# Mutating a minibinder against a Streptomyces acyl carrier protein

The target is acyl carrier protein from Streptomyces.

Target sequence: MSNPTHEQLYDRLVAVLQYLHDAPAEQLTPDATYAGLGVDSLTMVEISLRLERELGVEVTDTELSQDLSLAETVRLIESKLSADGPLHQTTA

Starting binder sequence: SAFEEEIIRLIIEILALLRILRRAGNDAEREAIRARIIRLLRELFRKIEDFVESDEERREYRRRVRRKLGPRGIFFDLLRARRRRRRDQ

Predicted starting complex, target first:
Amino acid sequence: MSNPTHEQLYDRLVAVLQYLHDAPAEQLTPDATYAGLGVDSLTMVEISLRLERELGVEVTDTELSQDLSLAETVRLIESKLSADGPLHQTTA
Amino acid sequence: SAFEEEIIRLIIEILALLRILRRAGNDAEREAIRARIIRLLRELFRKIEDFVESDEERREYRRRVRRKLGPRGIFFDLLRARRRRRRDQ
């Protein structure tokens, strides 16, 4: 199976945020940071778990900091999918 | 229910660790307690994802958890990795 595109990953991330965090859709832009969106630490944990469940990537709480932008999050995910793609899939 | 009892048990354990974290005397101790809290939070949300089938019900359980964990400020400090830039210590 081919990896999702950058745009597909971005759309998925926005959907996760709309589900977990109550912010106007107009504020969910690529350059917005989680801190700028008012995402708290508990929601950051939920985002990381949801991304793991939906995309099979492990994103630690250290990697997914509140200073990260949505675009940077997608790049982090892309990096992890590329590393997992050439090797074995992660085991649960 | 057994599921709700387990959720409450995890919340109580997290709250106890938050209390200990407030009294922690050094950075290594704080970091260790923080890591344990994060592992328990991931377990808590994983159990909700595994045992609750609808997204609407999952959202309600998440609201309950947030209500029971209390002030956002203390929690915010814990998970922001409040590691000070102290090269000399």

Nothing here is measured in a laboratory: every structure and every effect is a computed prediction.

## Step 1: Phe76 to Leu

Mutating binder Phe76 to Leu leaves the ranking about the same. In helix 3, the phenylalanine only grazes target Ser41 and Gln66, and the leucine still brushes Ser41. So lightly engaged a ring probably has little to lose. The starting design remains the best so far.

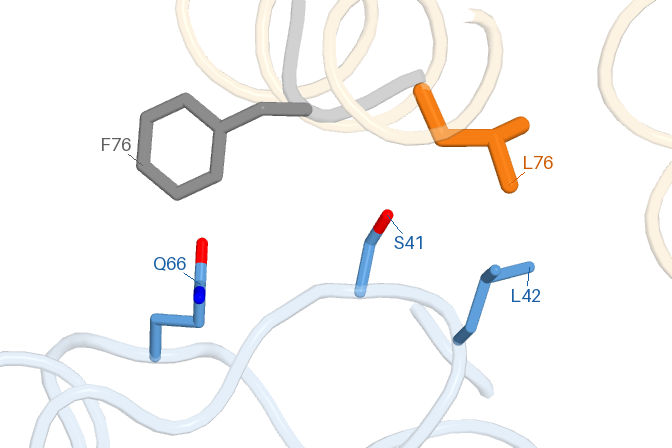
Phe76 to Leu, with the old side chain in gray, the new one in orange, and target Ser41, Leu42 and Gln66 in blue. In every panel, a dashed line is a polar contact in that particular model; the discussion ignores those that don't recur across predictions.

## Step 2: Glu49 to Asp and Arg59 to Phe

With Glu49 changed to Asp and Arg59 to Phe, the binder ranks far worse and has no reliable placement on the target. Glu49, in helix 2, forms a salt bridge with target Arg50, while Arg59, in helix 3, skims target Tyr19. Aspartate keeps the charge but may be too short for the bridge, although the new ring could also be responsible.

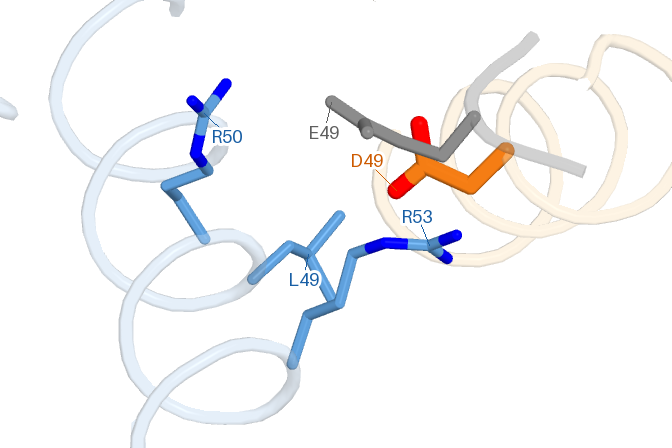
Glu49 to Asp beside target Leu49, Arg50 and Arg53.

## Step 3: Phe45 to Leu and Arg58 to Asn

Changing binder Phe45 to Leu and Arg58 to Asn is predicted to be severely damaging, leaving the binding geometry uncertain. Phe45 reaches from helix 2 to target Leu42, Val45 and Glu46, whereas Arg58 hardly meets target Tyr19. Loss of the broad aromatic face is the likelier cause, but the mutations are not tested separately.

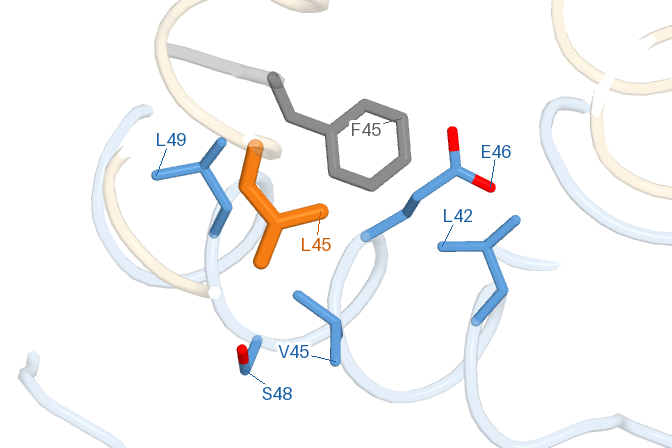
Phe45 to Leu, overlaid on the earlier pose, with target Leu42, Val45 and Glu46.

## Step 4: Phe75 to Leu

The binder mutation Phe75 to Leu is predicted to be tolerated, with no gain to carry forward. The helix 3 ring rests against target Ser41, and leucine makes no lasting contact in its place. Packing from this position onto a small polar residue appears dispensable.

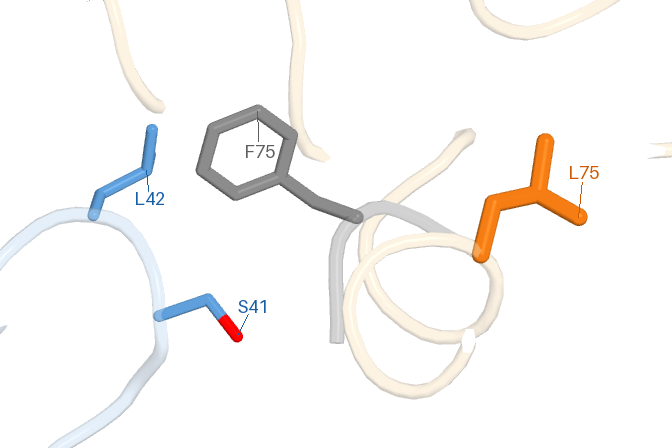
Phe75 to Leu near target Ser41 and Leu42.

## Step 5: Arg42 to Ile and Arg66 to Ile

When binder Arg42 and Arg66 both become Ile, the modelled interface deteriorates sharply and no dependable pose remains. Arg42, in helix 2, hydrogen-bonds to target Ser48 and pairs with Glu52. Arg66, in helix 3, bridges target Asp40 and Glu46, lies against Leu42 and hydrogen-bonds to Thr43. Isoleucine offers neither charge nor side-chain hydrogen bonds, which plausibly strips these polar sites of their partners.

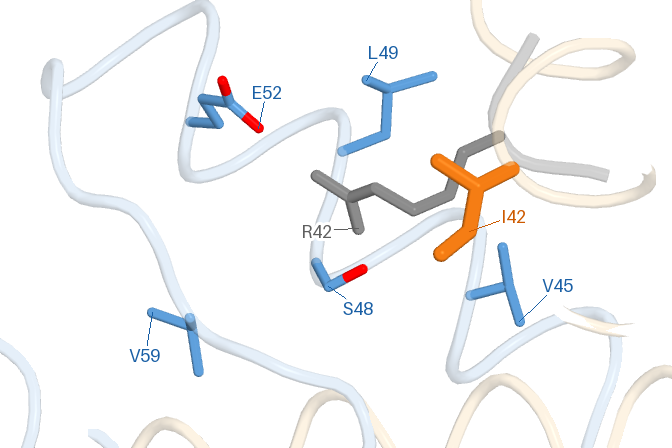
Arg42 to Ile, overlaid on the earlier pose, with target Val45, Ser48, Leu49 and Glu52.

## Step 6: Arg59 to Phe and Arg62 to Tyr

A binder carrying Arg59 to Phe and Arg62 to Tyr ranks far worse, and its position on the target is unresolved. Arg62, in helix 3, forms a salt bridge with target Glu46, despite lying near the like charge of target Arg50. Tyrosine would remove both repulsion and attraction, perhaps at a net cost. Phe59, also present in step 2, may contribute.

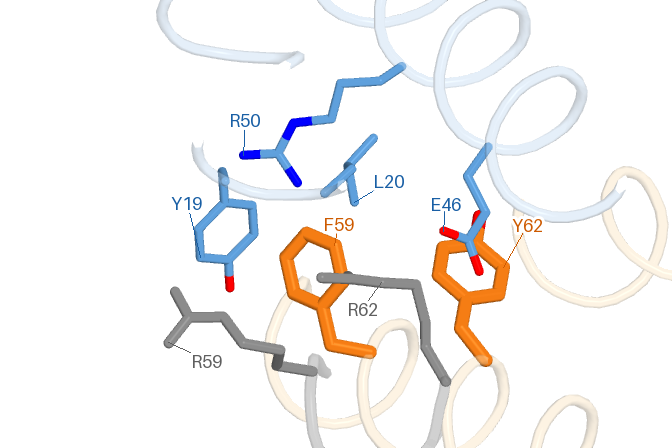
Arg62 to Tyr and Arg59 to Phe with target Tyr19, Leu20, Glu46 and Arg50.

## Step 7: Arg62 to Leu

On its own, binder Arg62 to Leu ranks worse. Leucine still touches target Glu46 but cannot form the salt bridge. The pose shifts, bringing binder Phe76 against target Asp40 and separating binder Leu69 from target Leu42. This single mutation suggests that nonpolar packing is a poor substitute for the charge pair.

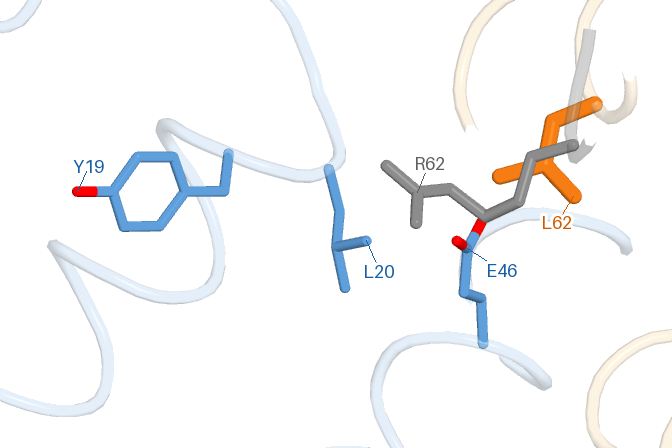
Arg62 to Leu beside target Tyr19, Leu20 and Glu46.

## Step 8: Ile38 to Leu and Phe45 to Ile

Predicted affinity falls steeply when binder Ile38 becomes Leu and Phe45 becomes Ile, and the model finds no convincing arrangement. Ile38, in helix 2, originally lies against target Asp61, and Phe45 covers the patch around target Leu42 and Val45. Both replacements are hydrophobic, so shape or size seems to matter at one position or both.

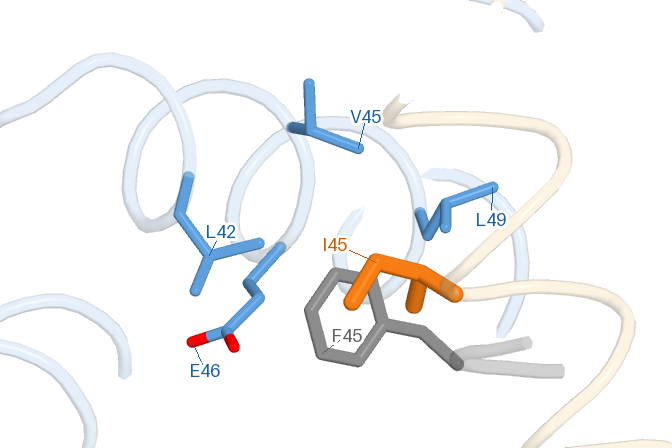
Phe45 to Ile among target Leu42, Val45, Glu46 and Leu49.

## Step 9: Asp55 to Glu and Arg72 to Ala

The ranking hardly moves with binder Asp55 to Glu and Arg72 to Ala, so neither helix 3 mutation is kept. The longer glutamate hydrogen-bonds to target Tyr19, where aspartate simply rests against it. Alanine gives up the arginine's contact with target Asp40. Both effects may be small, or they may cancel.

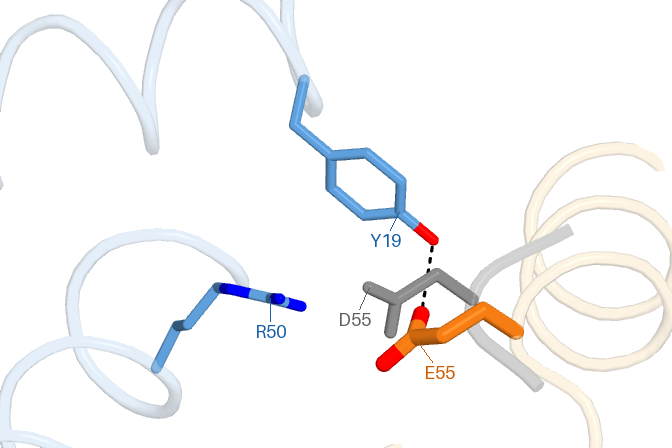
Asp55 to Glu near target Tyr19 and Arg50.

## Step 10: Ile38 to Ala and Phe75 to Ser

Replacing binder Ile38 with Ala and Phe75 with Ser is predicted to be damaging, and the pose becomes doubtful. The mutations shrink side chains that meet target Asp61 and Ser41, respectively. Step 4 loses the Ser41 contact without penalty, which points toward position 38, although serine is a more drastic replacement than leucine.

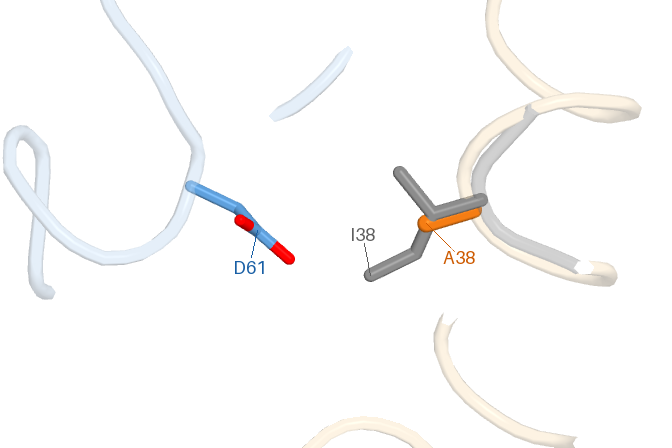
Ile38 to Ala beside target Asp61.

## Step 11: Phe45 to Tyr and Arg66 to Glu

Together, binder Phe45 to Tyr and Arg66 to Glu rank far worse, with no trustworthy pose to inspect. Glutamate would put negative charge where arginine pairs with target Asp40 and Glu46, making repulsion a reasonable explanation. Tyrosine may add a cost by bringing a hydroxyl to a partly nonpolar patch.

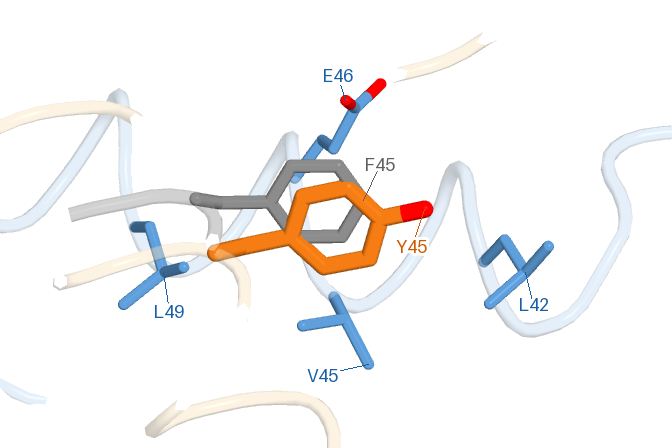
Phe45 to Tyr with target Leu42, Val45, Glu46 and Leu49.

## Step 12: Arg34 to Lys and Phe45 to Asn

The modelled interface deteriorates greatly with binder Arg34 to Lys and Phe45 to Asn, and the complex is poorly defined. Lysine could in principle preserve the helix 2 salt bridge to target Asp61. Small, polar asparagine is less likely to replace a ring against target Leu42 and Val45. The starting design is still the best so far.

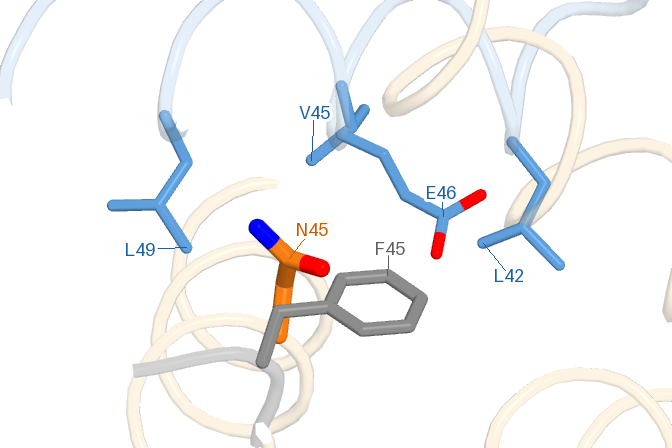
Phe45 to Asn, overlaid on the earlier pose, with target Leu42, Val45, Glu46 and Leu49.

## Step 13: Arg23 to Ala and Leu79 to Tyr

With binder Arg23 changed to Ala and Leu79 to Tyr, the modelled interface improves, and both mutations are carried forward. Leu79, in helix 3, meets only target Ser41. Tyr79 reaches target Met44, Val45, Asp61 and Leu64, and its backbone hydrogen-bonds to that of Gln66. Binder Leu78 also gains packing and a backbone hydrogen bond with target Ser41.

Position 23, in helix 1, has no consistent target contact before or after. The tyrosine's wider coverage is therefore the likelier source of the gain, though it is not isolated.

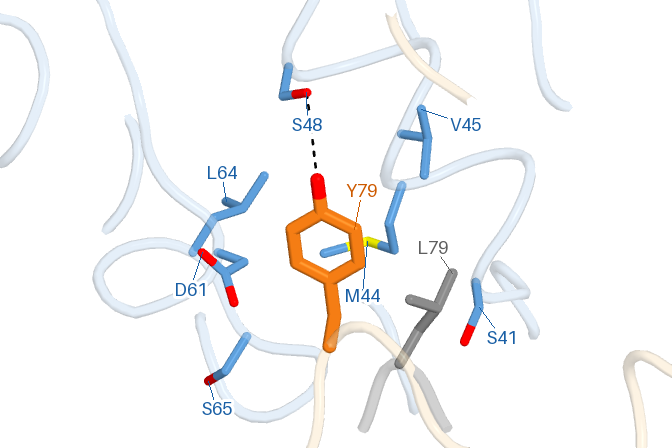
Leu79 to Tyr, with the old binder overlaid on the new pose, among target Ser41, Met44, Val45, Asp61 and Leu64.

## Step 14: Gly73 to Met

Predicted affinity rises when binder Gly73 becomes Met, giving a new best design so far. Glycine makes no steady contact, whereas methionine lays a flexible, nonpolar side chain against target Leu42. It may also stabilize helix 3, since it favors helices more than glycine does.

Elsewhere, binder Arg34 gains a salt bridge with target Asp61, and binder Asp77 hydrogen-bonds to target Ser41 as binder Leu78 lets go of it. Binder Arg42 loses a contact with target Val45.

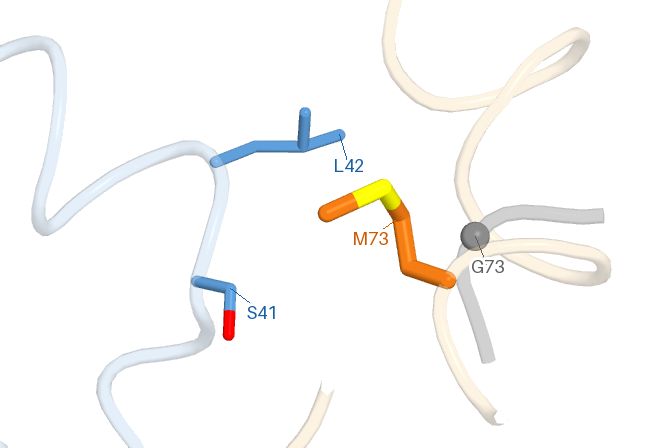
Gly73 to Met beside target Ser41 and Leu42.

## Step 15: Leu41 to Val and Arg62 to Tyr

Binder Leu41 to Val with Arg62 to Tyr ranks far worse than the best design so far and is dropped. Valine retains the helix 2 contacts with target Leu42 and Val45. Tyrosine stays against target Glu46 but loses the salt bridge and the contact with Leu20.

The bridge from binder Arg34 to target Asp61 also goes, and new contacts from binder Arg42, Arg46 and Arg59 to target Val45, Glu52 and Tyr19, respectively, do not compensate. As in step 7, losing Arg62 looks costly, though the smaller valine may share the blame.

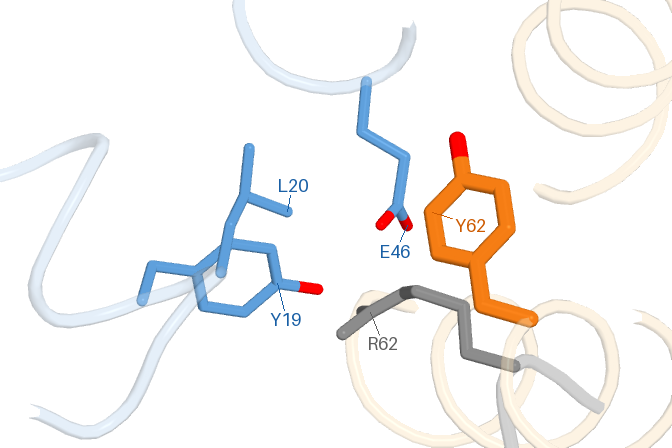
Arg62 to Tyr with target Tyr19, Leu20 and Glu46.

## Step 16: Arg59 to Gln and Arg66 to His

Mutating binder Arg59 to Gln and Arg66 to His is predicted to be advantageous, and both are kept. Where Arg59 only grazes target Tyr19, glutamine settles against it and hydrogen-bonds to its backbone. Histidine gives up the salt bridge to target Asp40 and the hydrogen bond to Thr43, but lies against Leu42 and Thr43 and hydrogen-bonds to Glu46. Binder Phe45 loses contact with target Val45.

Either mutation could drive the gain. The Asp40 bridge is apparently not essential here, perhaps because histidine, unlike isoleucine or glutamate, can still donate a hydrogen bond to the acidic patch.

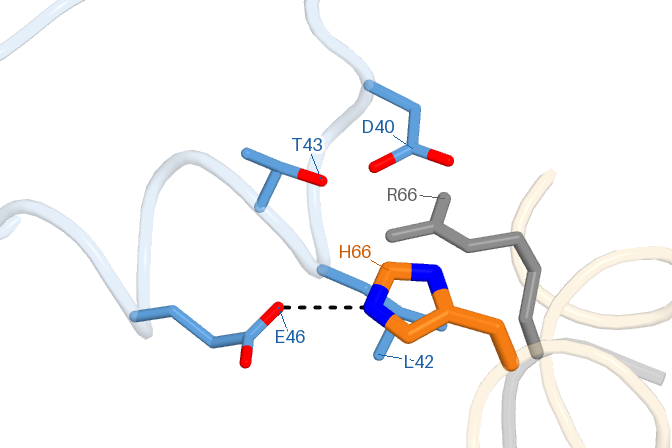
Arg66 to His among target Asp40, Leu42, Thr43 and Glu46.

## The resulting design

The best design overall comes from step 16. It carries Arg23 to Ala, Arg59 to Gln, Arg66 to His, Gly73 to Met and Leu79 to Tyr, ranks far better than the start, and has a confidently predicted interface.

Final binder sequence: SAFEEEIIRLIIEILALLRILRAAGNDAEREAIRARIIRLLRELFRKIEDFVESDEERQEYRRRVHRKLGPRMIFFDLYRARRRRRRDQ

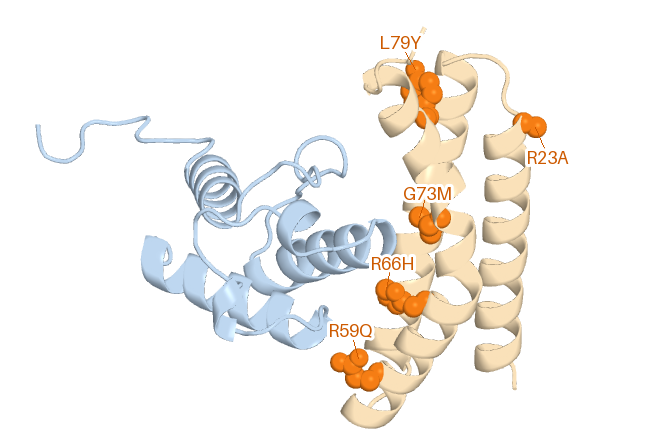
The whole final complex, with the target in pale blue, the binder in pale orange and the side chains that differ from the start as orange spheres.

## What this target wants from a binder

The predictions favor nonpolar cover for target Leu42 and Val45, supplied by binder helices 2 and 3. Binder Leu41 meets both residues, while Leu69 and Met73 add to the packing on target Leu42. Of the retained mutations, only Met73 is shown to help alone. Binder Phe45, against target Glu46, and binder Ile38, against target Asp61, seem worth preserving: every variant replacing either ranks worse, though always with a second mutation present. Binder Tyr79 accompanies a gain, but its contacts are not among those of the final interface, so its lasting role is uncertain.

Around this core, the models favor matched polar partners. Binder Arg62 pairs with target Glu46, binder Arg42 with target Ser48 and Glu52, and binder Glu49 and Asp50 with the target's basic patch of Arg50 and Arg53. Hydrogen-bond donors appear to suit binder positions 59 and 66, while binder Asp77 and Arg80 bond to target Ser41 and Gln66, respectively.

The predictions argue against leucine or tyrosine at binder position 62. On the weaker evidence of paired mutations, they also disfavor isoleucine at 42 and 66, an acid at 66, a shorter acid at 49 and phenylalanine at 59. Binder positions 55, 72, 75 and 76 accept the milder variants tried, with no predicted gain in affinity.